# Building a minibinder against a Crp/Fnr family regulator

How can a small protein grip a surface made largely of backbone and charge? This site, on a Crp/Fnr family transcriptional regulator from Micrococcales, offered a strand edge, a tryptophan and nearby helices dotted with acidic residues. Polar groups like these are comfortable in water, so a binder has to offer them well-placed partners.

Target sequence: MNPGDARATSADTCVARVPVFASLSPHDQHRVEALARPTHLRAGETAYSADDDVSQLVVLHTGRLKIFRLLADGSEQLVRVLLPGEFTGETSVFTRQRPDGYAIALDESQLCVFRHDDLEALITQHPDIGLRMLAAVSERLSDTERRLSSVTSRGVESRLADYLLGLPSTWRDGIATVTLPLAKKDVAALLDTTPESFSRALKSLAEQGLIAVGAGRSVSITQPDRLQQLVDED

Starting binder: MLRIRLYSLSRNRVTVEPEDDDDDILIRLRSRRRDGDRLYYTFEYRYKRTGESGLIFVIREGDELSYEVRED

Predicted complex (target, then binder):
């Protein structure tokens, strides 16, 4: 975002290319932009915190946010990673409650914030936005239910294999190379395991010849069909 | 023309493996939606060296998978 530039198109705003707003005309996108409060965060900066006095809907335009809750012992319980085009804070804002967790930027992020009354007015004027939000929330609920089932019924190796197979990949000669999008401790948390168990699972898959761990966060899936069979067997 | 192999882990996940090529091919799931008994997947692809790109549309209906490639 170039703060000194004249606004060129809605494609350069936090409303542009967001699936929830995708059906709006350019005119209506401009109206939504007028309600939005653009916010820029550097890595480590907070979008919202538990018990803030005001709940707000956060729509992410660029960057990544870590969504988590603090447990009684002070440890973090990772809820999910928010990606561009997604939103968070909806539970608290729709129920008029304080936020029940934290949203922190993992890297430089551009986002828009909506208050309850602005969101209510927006959905009243454009009911299709409400339907798209409901669909998005319903899909997240379904994914959460699958994650819960996976934790109770599958081992760490199977969950790791499934996770790797779902990442964006670069294919060459039957080998898929992926990059872990998060630090290993955060990936472990996403898989509902410890960093130590995650490292052991990664090593085990490598020892089985199913993957090769590369530099940084790079992982090559050297036998994708066999890795998928491991997921299917569990 | 891009040719692919499809793997199905479950009714909700499809893995796209492009046929071997001299270039690296990026594959990324763009969207997934359900409509009745059908699941629709849209993947993006991009050749790293040449920059050729497009979409892969996959339809799952029961146990059957089909796909169509649309080049940009």
């Amino acid at each position: 975002m170039n703060p000194g530039d004249a606004r060129a198109t809605s494609a350069d705003t936090c409303v542009a290319r967001v699936p929830v707003f995708a059906s709006l005309s350019p005119h209506d996108q401009h109206r939504v932009e007028a309600l939005a409060r653009p916010t820029h965060l550097r890595a480590g900066e907070t979008a919202y915190s538990a018990d803030d006095d005001v709940s707000q809907l956060v729509v992410l335009h660029t960057g990544r946010l870590k969504i988590f809750r603090l447990l009684a012992d002070g440890s973090e319980q990772l809820v999910r990673v928010l990606l561009p085009g997604e939103f968070t804070g909806e539970t608290s804002v729709f129920t008029r409650q304080r936020p029940d967790g934290y949203a922190i930027a993992l890297d430089e992020s551009q986002l828009c914030v909506f208050r309850h009354d602005d969101l209510e007015a927006l959905i009243t004027q454009h009911p299709d936005i409400g339907l798209r939000m409901l669909a998005a929330v319903s899909e997240r609920l379904s994914d959460t239910e699958r994650r819960l089932s996976s934790v109770t019924s599958r081992g760490v190796e199977s969950r790791l294999a499934d996770y790797l197979l779902g990442l964006p990949s670069t294919w060459r000669d039957g080998i898929a190379t992926v990059t872990l999008p998060l630090a290993k401790k955060d990936v472990a948390a996403l898989l509902d395991t410890t960093p130590e168990s995650f490292s052991r699972a990664l090593k085990s898959l490598a020892e089985q010849g199913l993957i090769a761990v590369g530099a940084g966060r790079s992982v090559s899936i050297t036998q994708p069909d066999r890795l998928q069979q491991l997921v299917d067997e569990d | 023309m891009l040719r692919i192999r499809l793997y199905s882990l479950s009714r909700n996940r499809v893995t796209v493996e492009p046929e071997d090529d001299d270039d690296d091919i990026l594959i990324r799931l763009r969207s997934r939606r359900r409509d009745g008994d059908r699941l629709y997947y849209t993947f993006e692809y991009r050749y790293k060296r040449t920059g050729e790109s497009g979409l892969i549309f996959v339809i799952r209906e029961g146990d059957e998978l089909s796909y169509e490639v649309r080049e940009d």

The binder had 72 residues, so any higher residue number belongs to the target. Every structure and binding outcome here was computed, with no affinity measurements behind it. Each variant was compared with its parent, the best design up to that point.

## The strand edge and its surroundings

The predicted effect of D20F on affinity was detrimental. In a binder loop, D20 had rested against the target's D173 and hydrogen-bonded to the backbone of G174. The variant had no reliable pose, but a bulky, oily ring plausibly suited this polar turn poorly.

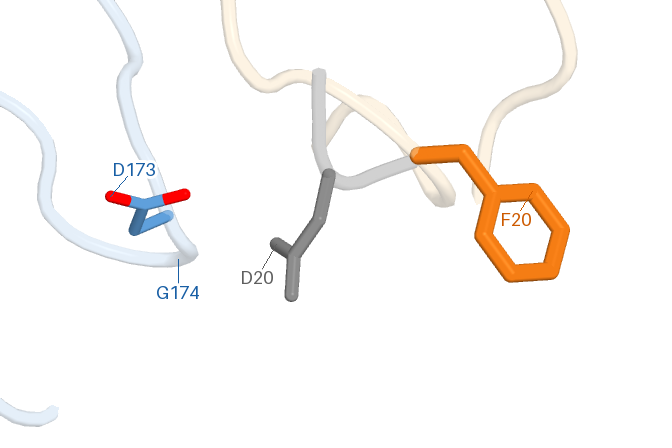
D20F overlaid on the earlier pose near D173 and G174, with the old side chain gray, the new one orange and target residues blue. Only one of the repeated predictions is pictured each time, with dashes for its possible hydrogen bonds; a bond that most other predictions lack is treated as absent in the text.

Following D23Y+I27Y, the binder was predicted to bind more weakly. Its D23 had only grazed W171 and R172, whereas I27, on its third strand, paired backbones with S169 and packed against W171. Tyrosine may have crowded that pairing, though the model could not place this variant or separate the substitutions.

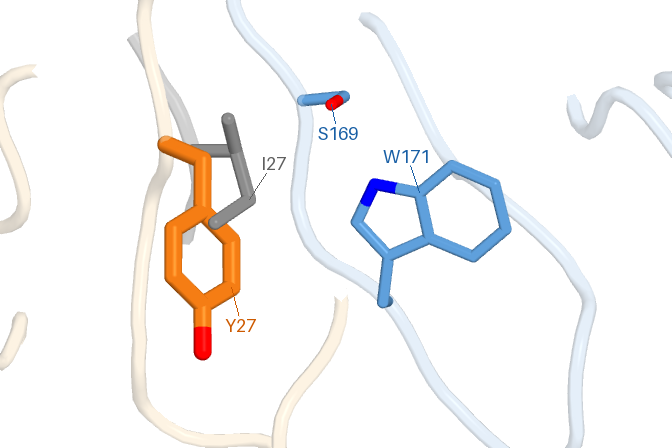
I27Y with the target's S169 and W171.

The binder bearing R32S+R49I was expected to engage the target less tightly than its parent. On the third strand, R32 had formed salt bridges with E139 and D143 while sitting near the positive R146; loop residue R49 lay near the positive R172. No dependable pose emerged, but the lost attraction may have outweighed any relief from repulsion.

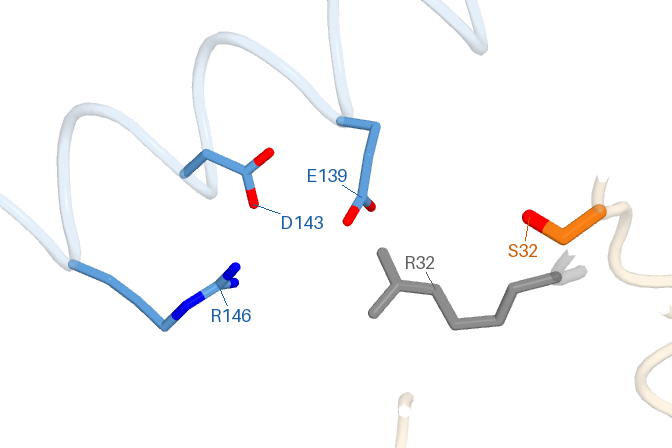
R32S with the target's E139, D143 and R146.

The D24P+L26Y variant was predicted to show much stronger binding and became the parent. Proline gave up the binder's salt bridge to R172 and its contact with T170, but still packed against R172. On the third strand, L26 had scarcely reached S169 and T170, while tyrosine lay against P168. Proline may have stiffened the loop leading into the strand, and aromatic rings stack well on prolines, but neither substitution was tested alone.

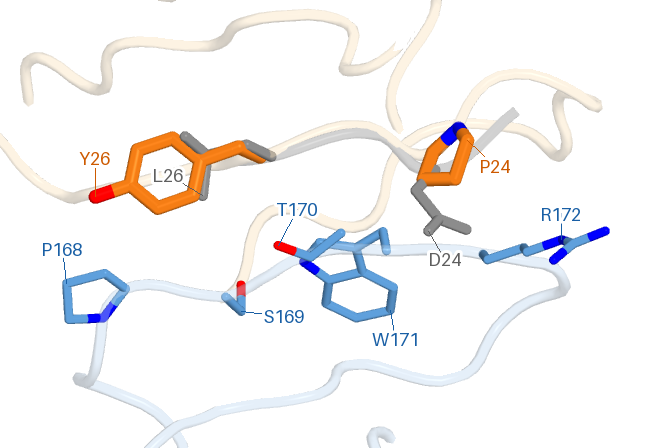
D24P+L26Y with target residues P168 through R172.

For P24E+R34M, the computed effect on affinity was unfavorable. Glutamate touched T170 and R172 without restoring the salt bridge, and third-strand position 34 made no lasting contact with either side chain. The binder's D20 also lost hold of D173 and G174, and L9 left Q228. This fitted a role for loop rigidity, although R34M could have contributed.

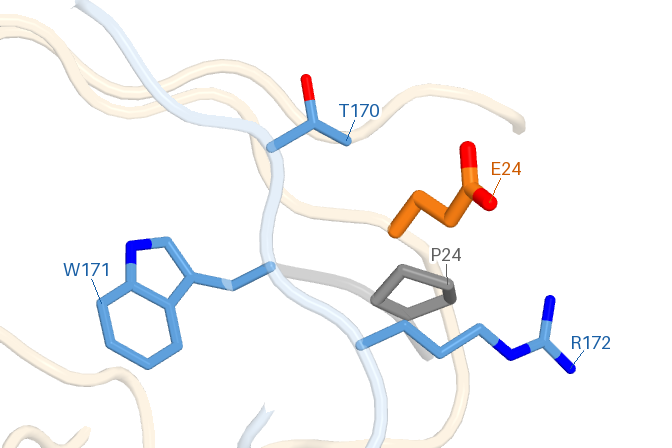
P24E with the target's T170, W171 and R172.

## The helical face and the neighboring strands

After N12I, modelled binding was much weaker, with no trustworthy pose. The binder's N12 had only brushed R146, so its contacts did not explain the loss. Asparagine can adopt turn geometries that isoleucine resists, which may have mattered in this loop.

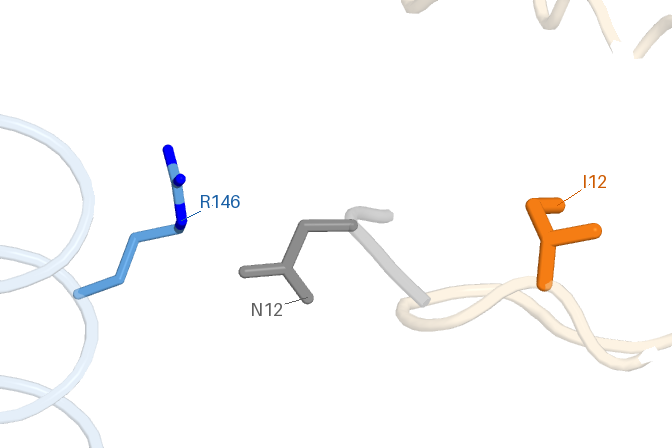
N12I overlaid on the earlier pose near the target's R146.

With S10Q+I27V, the binder was predicted to engage far less tightly, and its placement was uncertain. On the first strand, S10 had made a backbone hydrogen bond to D232. Glutamine added bulk there, while valine trimmed the side chain that packed against W171. Either could have been responsible.

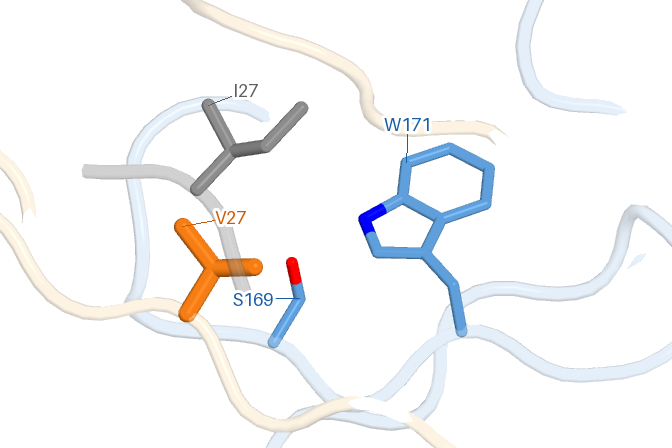
I27V with the target's S169 and W171.

The Y7K variant was expected to bind far more strongly and took over as parent. On the first strand, tyrosine had leaned on D225 and Q228; lysine formed a salt bridge with D225, probably a better match for that acidic helix. The pose shifted, bringing the binder's L9 onto P224 and D225, and S10 onto Q228. The gain came even though D20 lost its contacts with D173 and G174, and R32 its bridge to D143.

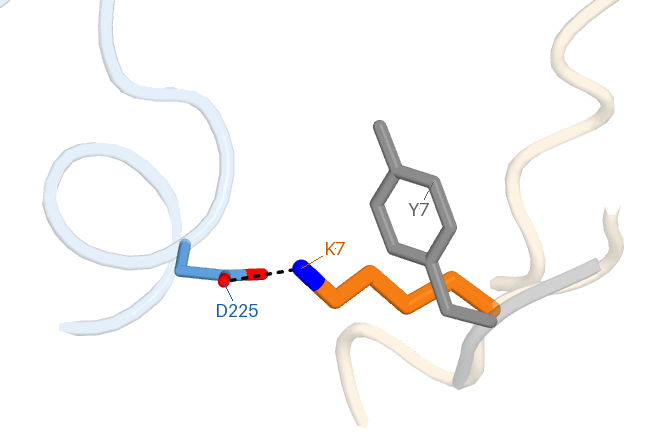
Y7K with the target's D225, the old binder overlaid on the new pose.

## Along the paired strands

R28A had a detrimental effect on predicted affinity. From the binder's third strand, arginine had packed against L83 and P168, hydrogen-bonded to the P84 backbone and formed a salt bridge with E86. Alanine kept only P168. As the pose moved, D20 regained its earlier contacts, but the new packing of L9 and S10 disappeared and the binder's E17 approached the like-charged D225. Arginine's reach and charge apparently helped anchor the pose.

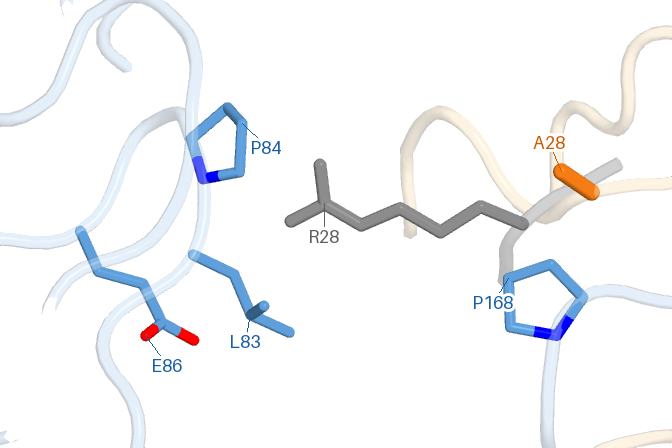
R28A with the target's L83, P84, E86 and P168.

Following I25V, the binder was predicted to bind about as strongly as before, and the parent was retained. Both residues paired with W171 through the third strand's backbone, which probably explains the tolerance for a shorter side chain. A new backbone hydrogen bond from the binder's V16 to W171 brought no clear benefit.

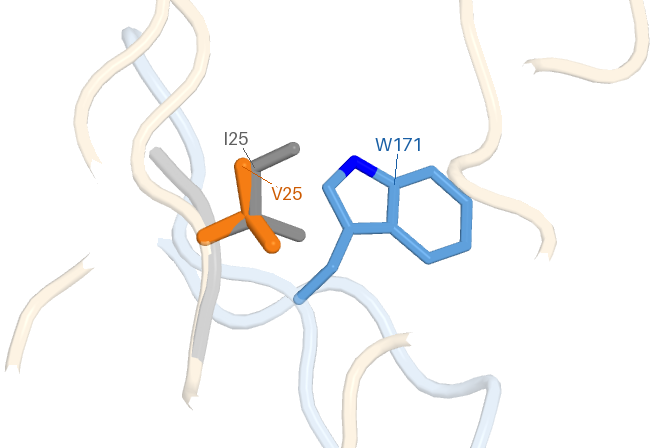
I25V with the target's W171.

## The target's turn and helices

The binder carrying R13Y+D21Y was expected to engage much less tightly and could not be placed reliably. On the second strand, R13 had made a salt bridge and a hydrogen bond with D162, packed against L165 and hydrogen-bonded to Q228. Loop residue D21 had nestled against W171, R172 and D173, bonding to the backbone from R172 to G174 despite the nearby charge of D173. Tyrosine would struggle to reproduce either network, though their separate importance remained unresolved.

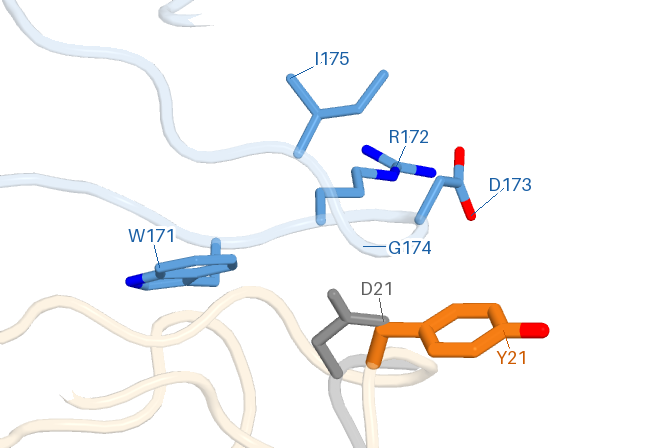
D21Y overlaid on the earlier pose near target residues W171 through I175.

The D20G+R33V variant was predicted to bind more weakly. Neither binder position, one in a loop and one on the third strand, held a stable target contact before or after. However, neighboring D21 lost its packing against W171 and R172 and its bond to the R172 backbone. Glycine may have loosened the loop, although R33V could not be excluded.

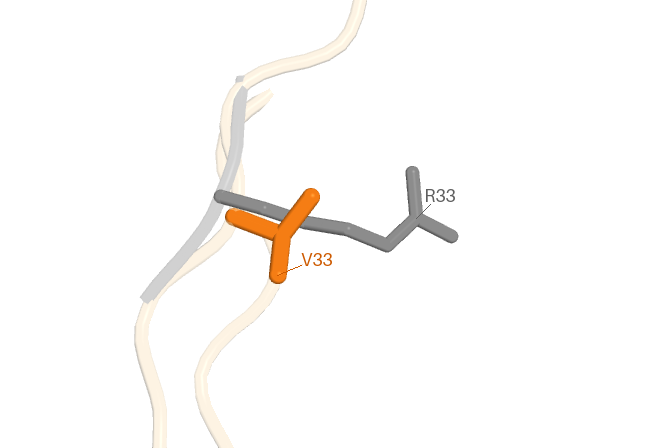
R33V, with no target residue close enough to draw.

The modelled effect of L9W+R13S on affinity was strongly detrimental, leaving no credible pose. The binder's L9 had fitted against P224, D225 and Q228, where tryptophan might have been too large. Serine lacked the length and charge with which R13 reached D162. Both were plausible causes.

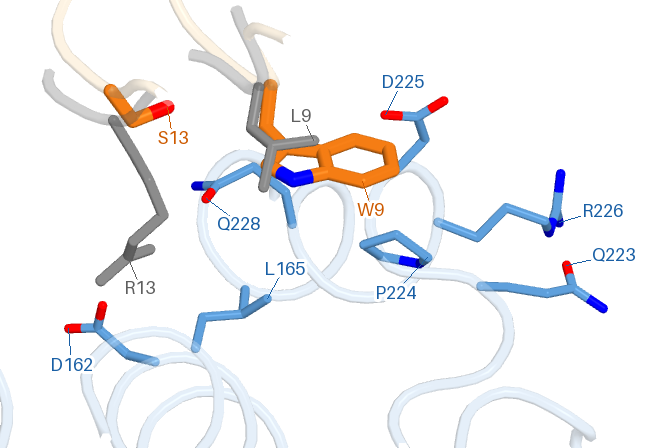
L9W+R13S overlaid on the earlier pose near target residues including D162, L165, P224, D225 and Q228.

## Side chains facing W171 and D225

After I25V+I27W, predicted binding was far weaker. Both positions kept their backbone pairing, and the binder's W27 still touched W171. Yet D21 lost contacts with W171 and R172, and R32 came near the positive R146. Since I25V alone had been neutral, tryptophan was the likelier cause, perhaps displacing the neighboring loop.

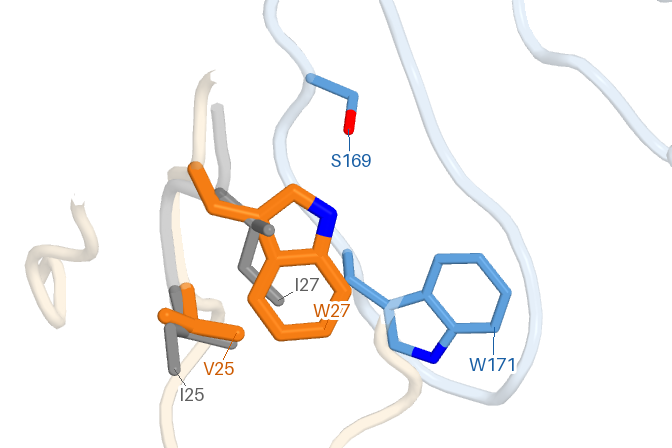
I25V+I27W with the target's S169 and W171.

The binder bearing L9Q was computed to engage much less tightly. Glutamine touched and hydrogen-bonded to Q228 but abandoned leucine's packing against P224 and D225. In the shifted pose, the binder's S10 and R13 lost their Q228 contacts, while E17 and D22 approached the like-charged D225 and D173, respectively. R32 regained its bridge to D143, but the new polar contacts apparently could not replace a snug nonpolar fit.

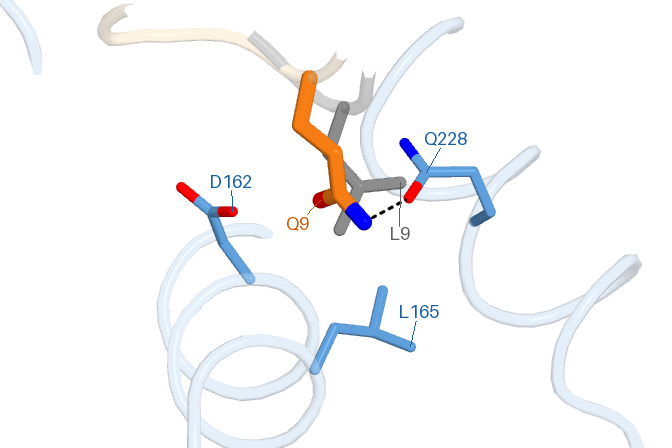
L9Q with the target's D162, L165 and Q228, the old binder overlaid on the new pose.

The K7A variant was expected to show much weaker binding. Alanine scarcely reached D225, so the salt bridge vanished, and the binder's D21 lost its bond to the R172 backbone. This suggested that lysine had contributed through its charge and reach, beyond simply removing tyrosine's bulk.

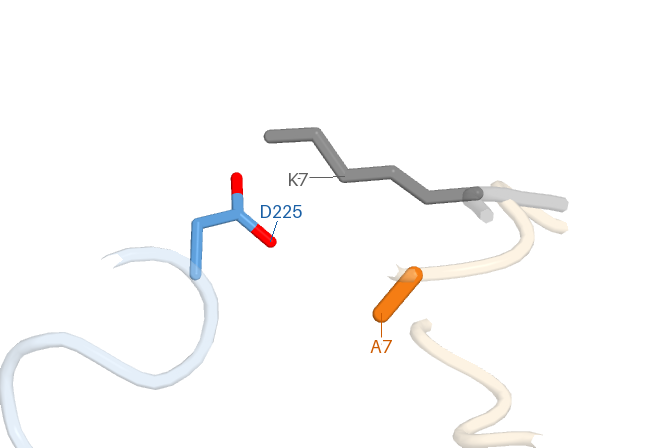
K7A with the target's D225.

## What this target wants

The best design carried Y7K+D24P+L26Y. It had a confidently modelled interface and was predicted to bind far more strongly than the starting binder.

Final binder: MLRIRLKSLSRNRVTVEPEDDDDPIYIRLRSRRRDGDRLYYTFEYRYKRTGESGLIFVIREGDELSYEVRED

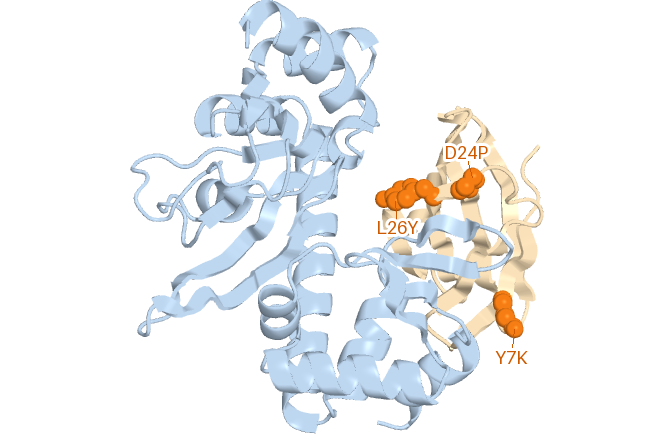
The final complex, with the target pale blue, the binder pale orange and side chains that differ from the start shown as orange spheres.

The predictions favored a binder strand paired with the target's S169 and W171 through positions 27 and 25. Isoleucine or valine served at 25, while every variant replacing I27 fared worse, though always alongside another substitution. Proline at 24 and tyrosine at 26 were favored together, packing against R172 and P168.

Around that strand, the models favored long, positive side chains facing target acids: K7 for D225, R28 for E86 and, on less direct evidence, R13 for D162. Binder position 9 suited a medium-sized nonpolar residue against P224, D225 and Q228, and the small, polar D21 fitted the backbone of the R172–G174 turn.

The predictions argued against shortening those positive side chains, making position 9 polar, or putting large rings at 20 or 27. They also urged care with binder loop residues such as N12, which seemed to matter despite hardly touching the target.